Q: The target is Internalin-A, with this sequence: MDKFEIRDDENGVGKVLILKGSWSDHVLNYMLSNNIKALRLANSLGFKERDISFISKLTFLKSLEIYVWDATGLKSIESLPQLEVLGLQCKSQQKIDFFELFRFEGFFSYLV

The starting antibody Fv, numbered sequentially along each chain, is: VH: EVQLVESGGGLVQPGRSLRLSCAASGFTVRDSNMHWVRQAPGKGLEWVSGISRGTSNTDYADSVKGRFTISRDNAKNSLYLQMNSLRAEDTALYYCAKDYSGRDPFDRGMAYWGQGTLVTVSS VL: DIQMTQSPSSLSASVGDRVTITCRASQSIVLFLNWFQHKPGKAPKLLIYGASSLQSGVPSRFSGSGSGTDFTLTISSLQPEDFATYYCQQQVEPSISTFGQGTKLEIK

Co-folded model of the target and the binder:
């Protein structure tokens, strides 16, 4: 019945929400109500959508992990002012402004 | 130098318990993803349990869930596997393994292994 | 739950041959795929991590390729010491892993 799982964040941001279904206002409200500032999206963990542009409105995020092979909307990452940790593995054909990403002093990993 | 030394294996009867230990040196167990992996006679490698770096996150293979508990003792720099309600199919050589700990916190890969400790569950 | 399926289950080859072993994940694991070599009486040895990255100390005749669900381990020129069982392994979550069933490589 759960569309997500909560775990400790390995990078020290507190709790991480692992989305196992579609993004929704229910998920957003849960994160806000429980002060969860880390999100993990992975095909193998249950996330089946391609478009991740919804993250542009999650301005409270401190940690974001995206392991979605054919993800679209990755430019939305540039709109996250509080991001300290970014784990990213997806097709290398997507354009991301690495200049903006390199201004982070947090952890950073990406797919070539 | 990274070293992992397993101990605590032996012959036990079905239904009994056994505690495996893995003494680590050359790194801090708390700062690494750590795993138990086993190989039953004539079979392939089977991941048994893991604990992620710096967290309380623990996970188990379905075959051992509810019977085995992974833990660590940061003061002793050691990893443990408590094995309860042992069954004949738990007979295996048990390895302690450590993920590669580069500077990228997203690195994965069990780069360091002990030599294993043998557990035999037999009447 | 992610299942890892290797092919073939076993093969025989001669010194100098090019050998390929394939691994399929039941769901996309992107690049979280590792390859191991395991010889009787020895601890498993990590060969490849991140689908294609060669672990330190591993001969360059070993290479990995693939992404998503389909992965390949290649040995470009088989040597006598490469007789072993090879495993693929996924590790998308740091505390969870699944091994393939293994591929036994026999030297003719």
């Amino acid at each position: 019945m759960d569309k997500f799982e909560i775990r400790d964040d390995e990078n020290g941001v507190g709790k991480v929400l692992i989305l196992k279904g579609s993004w929704s206002d229910h998920v957003l409200n849960y994160m806000l109500s429980n002060n969860i500032k880390a999100l993990r999206l992975a095909n193998s963990l249950g996330f089946k959508e391609r478009d991740i542009s919804f993250i542009s409105k999650l301005t409270f995020l401190k940690s974001l992990e995206i392991y979605v092979w054919d993800a679209t909307g990755l430019k939305s990452i540039e709109s996250l002012p509080q991001l300290e940790v970014l784990g990213l593995q997806c097709k290398s054909q997507q354009k991301i402004d690495f200049f903006e990403l390199f201004r982070f002093e947090g952890f950073f990993s990406y797919l070539v | 130098e990274v070293q992992l030394v397993e101990s605590g294996g032996g012959l036990v009867q079905p239904g009994r318990s056994l505690r495996l230990s893995c003494a680590a040196s050359g790194f801090t167990v708390r700062d690494s993803n750590m795993h138990w992996v086993r190989q039953a006679p004539g079979k392939g490698l089977e991941w048994v349990s893991g604990i992620s770096r710096g967290t309380s996150n623990t996970d188990y293979a379905d075959s051992v869930k509810g019977r085995f508990t992974i833990s660590r003792d940061n003061a002793k720099n050691s990893l443990y596997l408590q094995m309860n309600s042992l069954r004949a199919e738990d007979t295996a050589l048990y390895y302690c393994a450590k993920d590669y700990s580069g500077r990228d916190p997203f690195d994965r890969g069990m780069a360091y292994w002990g030599q294993g400790t043998l557990v035999t569950v037999s009447s | 739950d992610i299942q890892m399926t290797q092919s073939p289950s076993s093969l025989s080859a001669s010194v100098g041959d090019r050998v390929t072993i394939t691994c399929r994940a039941s769901q996309s694991i992107v690049l979280f795929l590792n390859w191991f070599q395991h010889k009787p009486g020895k601890a498993p040895k990590l060969l490849i991590y991140g689908a294609s990255s060669l672990q330190s100390g591993v001969p360059s005749r070993f290479s990995g390729s693939g992404s998503g669900t389909d992965f390949t381990l290649t040995i470009s020129s088989l040597q006598p010491e490469d007789f072993a069982t090879y495993y693929c392994q996924q590790q998308v979550e740091p505390s969870i892993s699944t091994f393939g069933q293994g591929t036994k490589l026999e030297i003719k």

A: All structures and binding outcomes here are computed predictions, not measurements.

Q: What happens with S to G at VL position 95, where serine only grazes target R7?

A: The mutant ranks worse. Glycine makes no lasting contact, and VH S56 and N57 lose contacts with target D8. Added flexibility may unsettle CDR-L3.

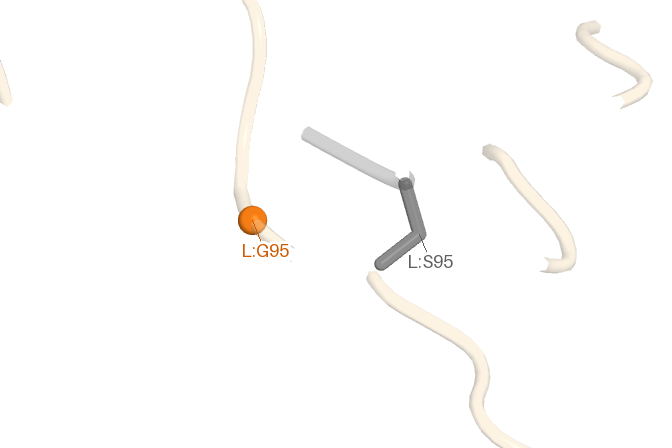
VL S to G at position 95, overlaid on the new pose, with the old side chain gray and the new orange; target residues, blue elsewhere, are too distant to appear. Dashes in these pictures mark polar contacts in a single prediction; only those that persist from model to model count as bonds in the text.

Q: And R to W at VH position 108? The arginine brushes target Y67.

A: It ranks far worse, with no reliable binding arrangement predicted. The slight original contact does not explain this; perhaps the bulky ring disturbs CDR-H3.

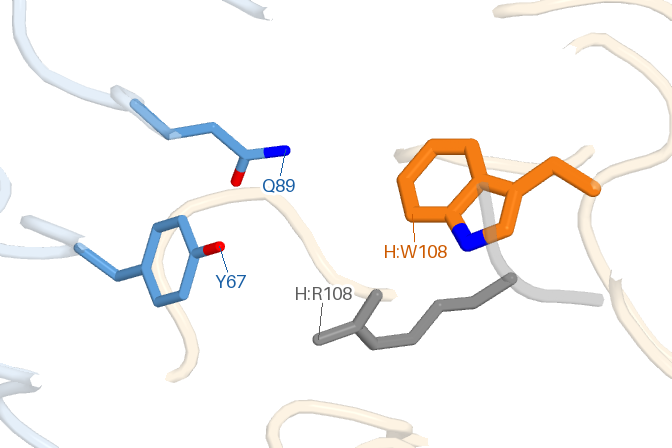
VH R to W at position 108, overlaid on the parent's pose, with target Y67 and Q89.

Q: VL F32 rests against target Y67 and Q89. What about F to Y at position 32?

A: This ranks far worse, and the complex becomes uncertain. Only a hydroxyl is added, so the site may tolerate little extra length or polarity.

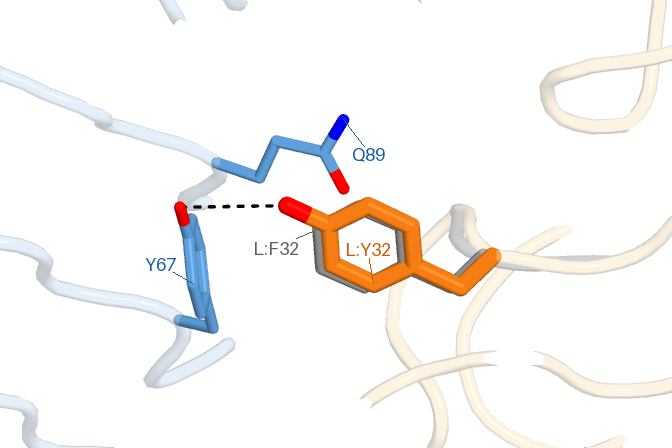
VL F to Y at position 32, with target Y67 and Q89.

Q: Take two VH changes, S to N at position 56 and F to I at position 106. The serine's backbone hydrogen-bonds to target D8, while the phenylalanine touches target E65, V85, L86, G87 and S109.

A: The pair ranks better and becomes the parent. VH N56 keeps the backbone bond. VH I106 meets target Y67, G87 and S109, and VH P105 settles against target V85 and G87. A smaller hydrophobic residue may fit these strands more closely, though neither change is tested alone.

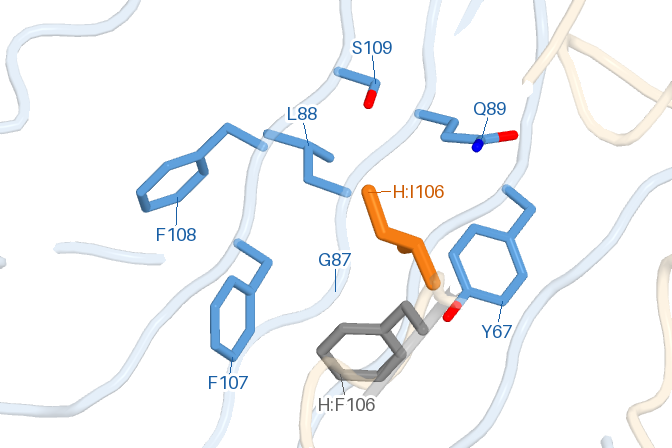
VH F to I at position 106, with target Y67, G87, Q89, F107 and S109.

Q: How does L to M at VL position 31 fare? Leucine touches target Q89 and hydrogen-bonds to it through its backbone.

A: Worse than the parent. Methionine keeps the bond but loses the packing, perhaps because an unbranched, flexible chain fits less snugly.

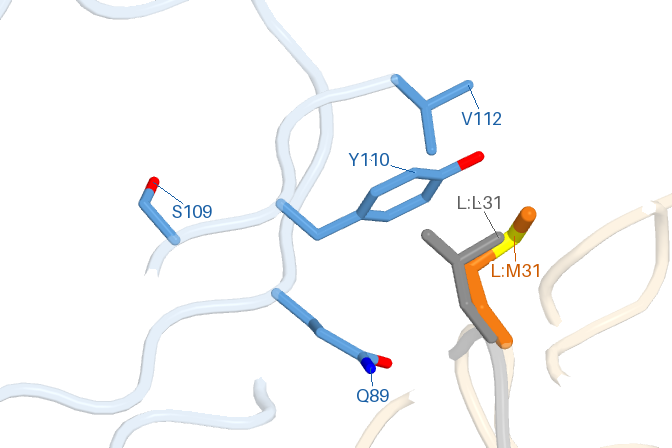
VL L to M at position 31, with target Q89, S109, Y110 and V112.

Q: VL V30 lies against target Y67, W69 and Q89. What does V to H at position 30 do?

A: The mutant ranks worse. Histidine hydrogen-bonds to the backbone of target N43 and Y67 but leaves W69 and Q89. The new bonds apparently cannot replace nonpolar packing on this aromatic patch.

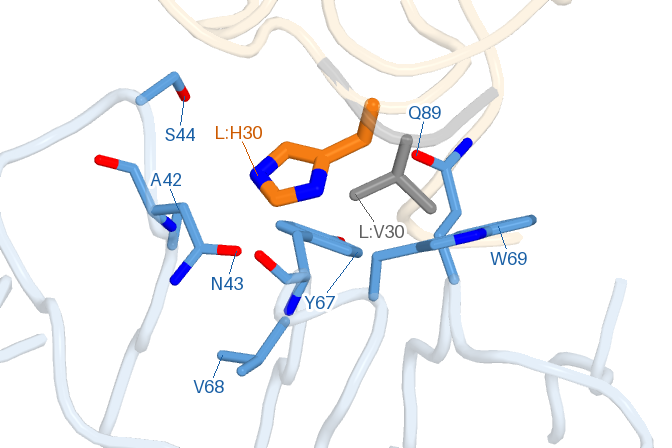
VL V to H at position 30, with target N43, Y67, W69 and Q89.

Q: Consider F to H at VL position 32 with P to R at VL position 94. The old residues touch target Y67 and Q89, and target E10, respectively.

A: Together they rank worse. Histidine hydrogen-bonds to Q89 but gives up Y67. Arginine forms salt bridges with target E10 and E65, yet approaches the positive target R40. Lost ring packing or repulsion could be responsible.

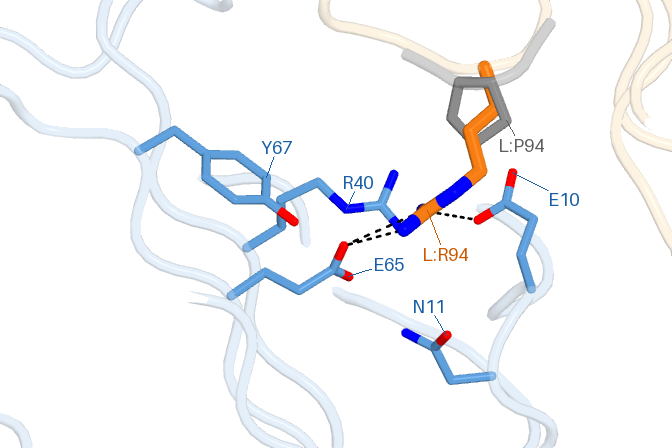
VL P to R at position 94, with target E10, R40 and E65.

Q: What about V to P at VL position 30, where valine contacts target Y67, W69 and Q89?

A: This ranks better and is carried forward. Proline keeps those contacts, and VL L31 now reaches W69. Being compact and nonpolar, it probably suits the patch while stiffening CDR-L1.

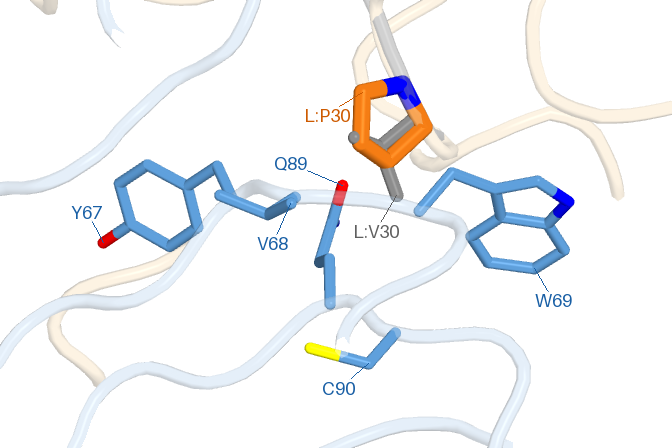
VL V to P at position 30, with target Y67, W69 and Q89.

Q: Suppose we combine T to Q at VH position 55 and E to D at VL position 93. Threonine touches target D8 and E10; glutamate touches target L45 and forms salt bridges with target R7 and R40.

A: The combination ranks far worse. Glutamine keeps only D8, and VH S52 loses its hydrogen bond to E10. Aspartate holds R7 but loses R40 and L45, and sits near the negative E10. It may be too short, though either change could contribute.

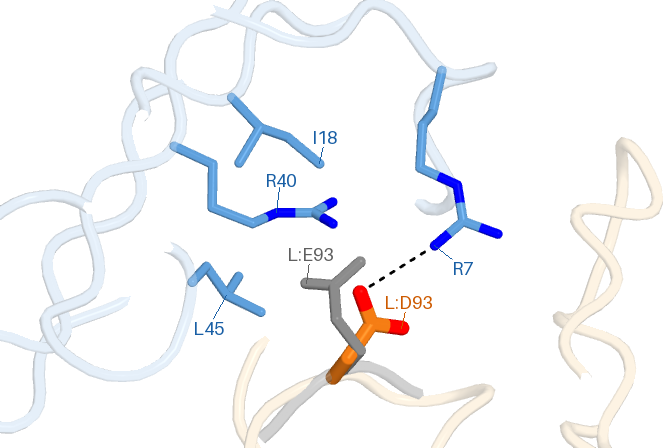
VL E to D at position 93, with target R7, R40 and L45.

Q: VH R53 hydrogen-bonds to target N11 and the backbone of target E10. What follows from R to E at position 53?

A: A far worse ranking, without a trustworthy model of the complex. The target's D8, D9 and E10 plausibly repel another acid.

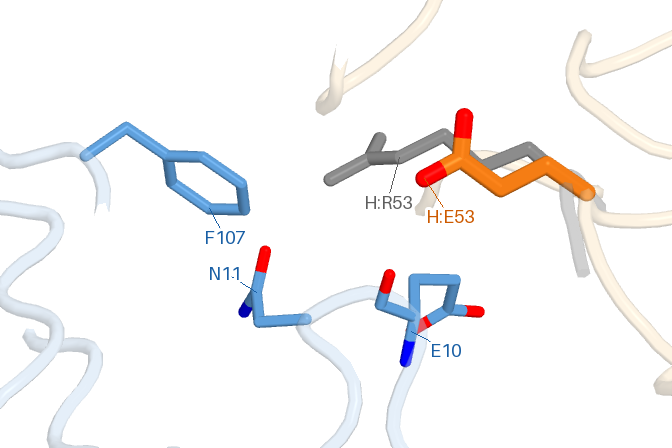
VH R to E at position 53, overlaid on the parent's pose, with target E10, N11 and F107.

Q: And P to V at VL position 30 with S to P at VL position 95? Proline meets target Y67, W69 and Q89, while serine skims target R7.

A: These rank far worse, leaving the antibody's placement uncertain. Earlier parents accommodate valine, so suspicion falls on proline distorting CDR-L3, although that change is not isolated.

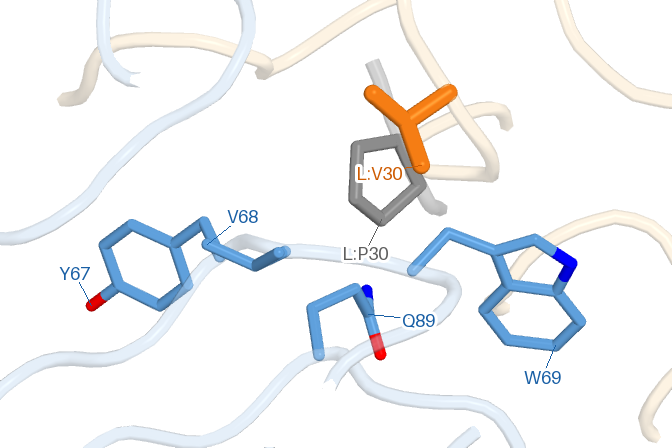
VL P to V at position 30, with target Y67, W69 and Q89.

Q: Take P to S at VH position 105, F to S at VL position 32 and E to W at VL position 93. On the target, proline touches V85 and G87, phenylalanine touches Y67 and Q89, and glutamate touches L45 and pairs with R7 and R40.

A: The mutant ranks far worse, and the antibody shifts position. Both serines largely lose contact, while tryptophan leans on target R40 and Y67 without salt bridges. Any of these losses could matter.

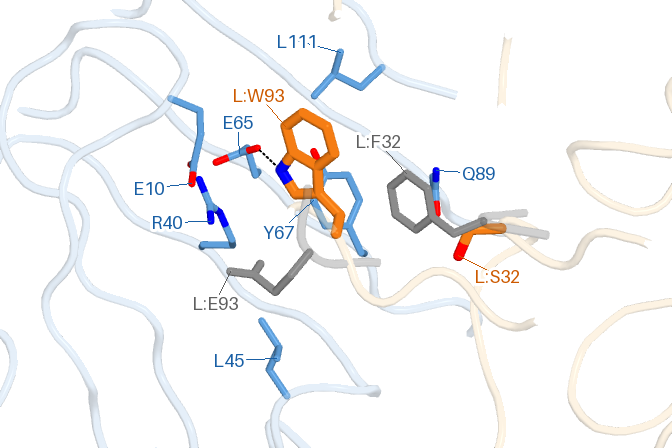
VL E to W at position 93 and F to S at position 32, with target R40, L45, Y67 and Q89.

Q: What of P to E at VL position 94, where proline touches target E10?

A: It ranks about level, and the parent stays. Glutamate still touches E10 despite their like charges. VH R108 gains a salt bridge with target E65, while VH P105 and I106 lose some contacts, so the effects may cancel.

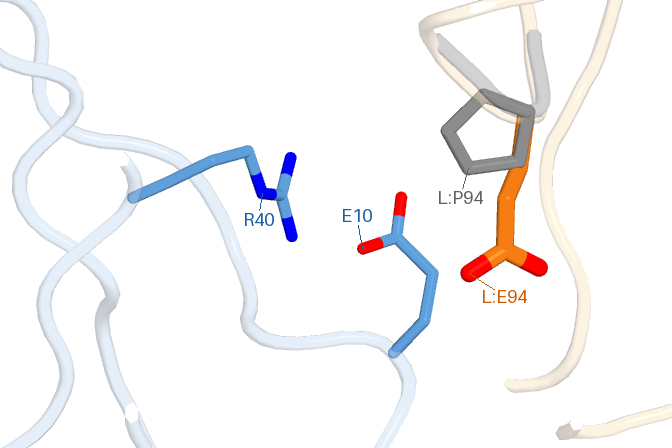
VL P to E at position 94, with target E10 and R40.

Q: Consider N to S at VH position 56, D to L at VH position 107 and Q to L at VL position 27. Asparagine's backbone bonds to target D8, aspartate has no persistent target contact, and glutamine touches target S44 and hydrogen-bonds to target K48.

A: The trio ranks better and becomes the parent. Serine keeps the backbone bond, VH L107 stays off the target, and VL L27 keeps S44 but loses K48. VH R103 gains contact with target F107, and VH D104 hydrogen-bonds to target S109. CDR-H3 may be better seated, but no single change can be credited.

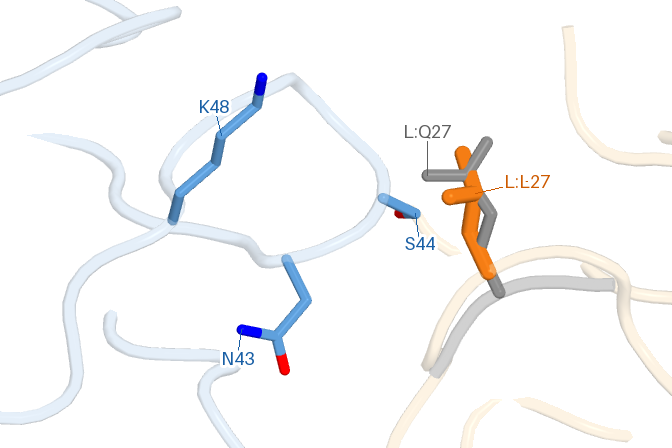
VL Q to L at position 27, with target N43, S44 and K48.

Q: In VL, what about L to H at position 27, I to V at position 29 and S to K at position 95? Leucine touches target S44, isoleucine grazes target S44 and Q89, and serine brushes target R7.

A: That mutant ranks far worse. Histidine keeps S44, and valine only skims Q89. Lysine pairs with target E10 but crowds the positive R7 and R40, while VH S56 and T58 lose backbone bonds to target D8 and R7. Repulsion or a disturbed CDR-L3 may contribute.

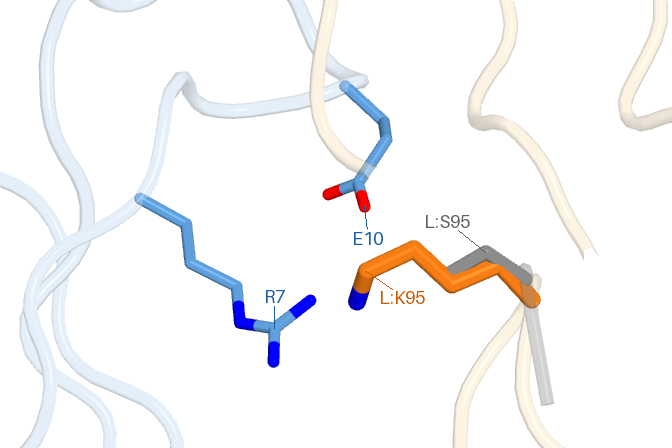
VL S to K at position 95, with target R7 and E10.

Q: Which design is best overall?

A: The standing parent ranks far better than the start, with a confidently predicted interface. It carries the new VH I106 and L107 and VL L27 and P30, with VH position 56 back to serine: VH: EVQLVESGGGLVQPGRSLRLSCAASGFTVRDSNMHWVRQAPGKGLEWVSGISRGTSNTDYADSVKGRFTISRDNAKNSLYLQMNSLRAEDTALYYCAKDYSGRDPILRGMAYWGQGTLVTVSS VL: DIQMTQSPSSLSASVGDRVTITCRASLSIPLFLNWFQHKPGKAPKLLIYGASSLQSGVPSRFSGSGSGTDFTLTISSLQPEDFATYYCQQQVEPSISTFGQGTKLEIK

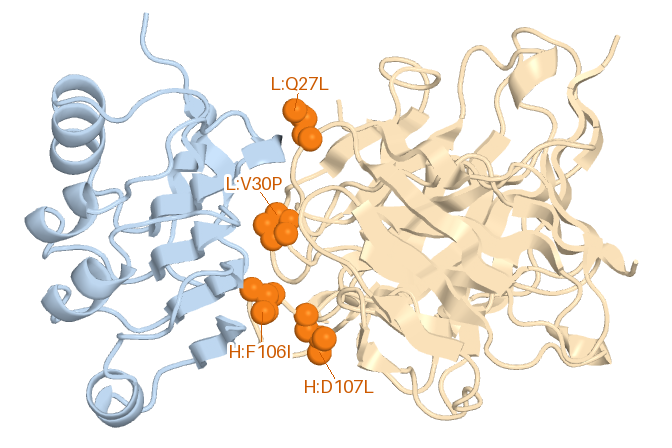
The whole final complex, with the target pale blue, the binder pale orange and side chains differing from the start as orange spheres.

Q: What does this target want from a binder?

A: The predictions favor nonpolar side chains of closely matched size around target Y67, W69 and Q89: proline at VL 30, leucine at VL 31 and phenylalanine at VL 32. VH P105 and I106 cover the neighboring strands around target G87 and S109.

The target's stretch from R7 to N11 is held by a largely polar CDR-H2, with hydrogen bonds from VH S52, R53 and N57 and a salt bridge from VH D59 to target R7. VL 93 appears to need glutamate's charge and reach toward target R40.

The predictions also favor keeping VH R108 and VL S95, despite their slight contacts. They argue against an acid at VH 53, tryptophan at VH 108, polar replacements at VL 30 or 32, and new positive charges beside target R7 and R40, though that last warning rests on combined changes.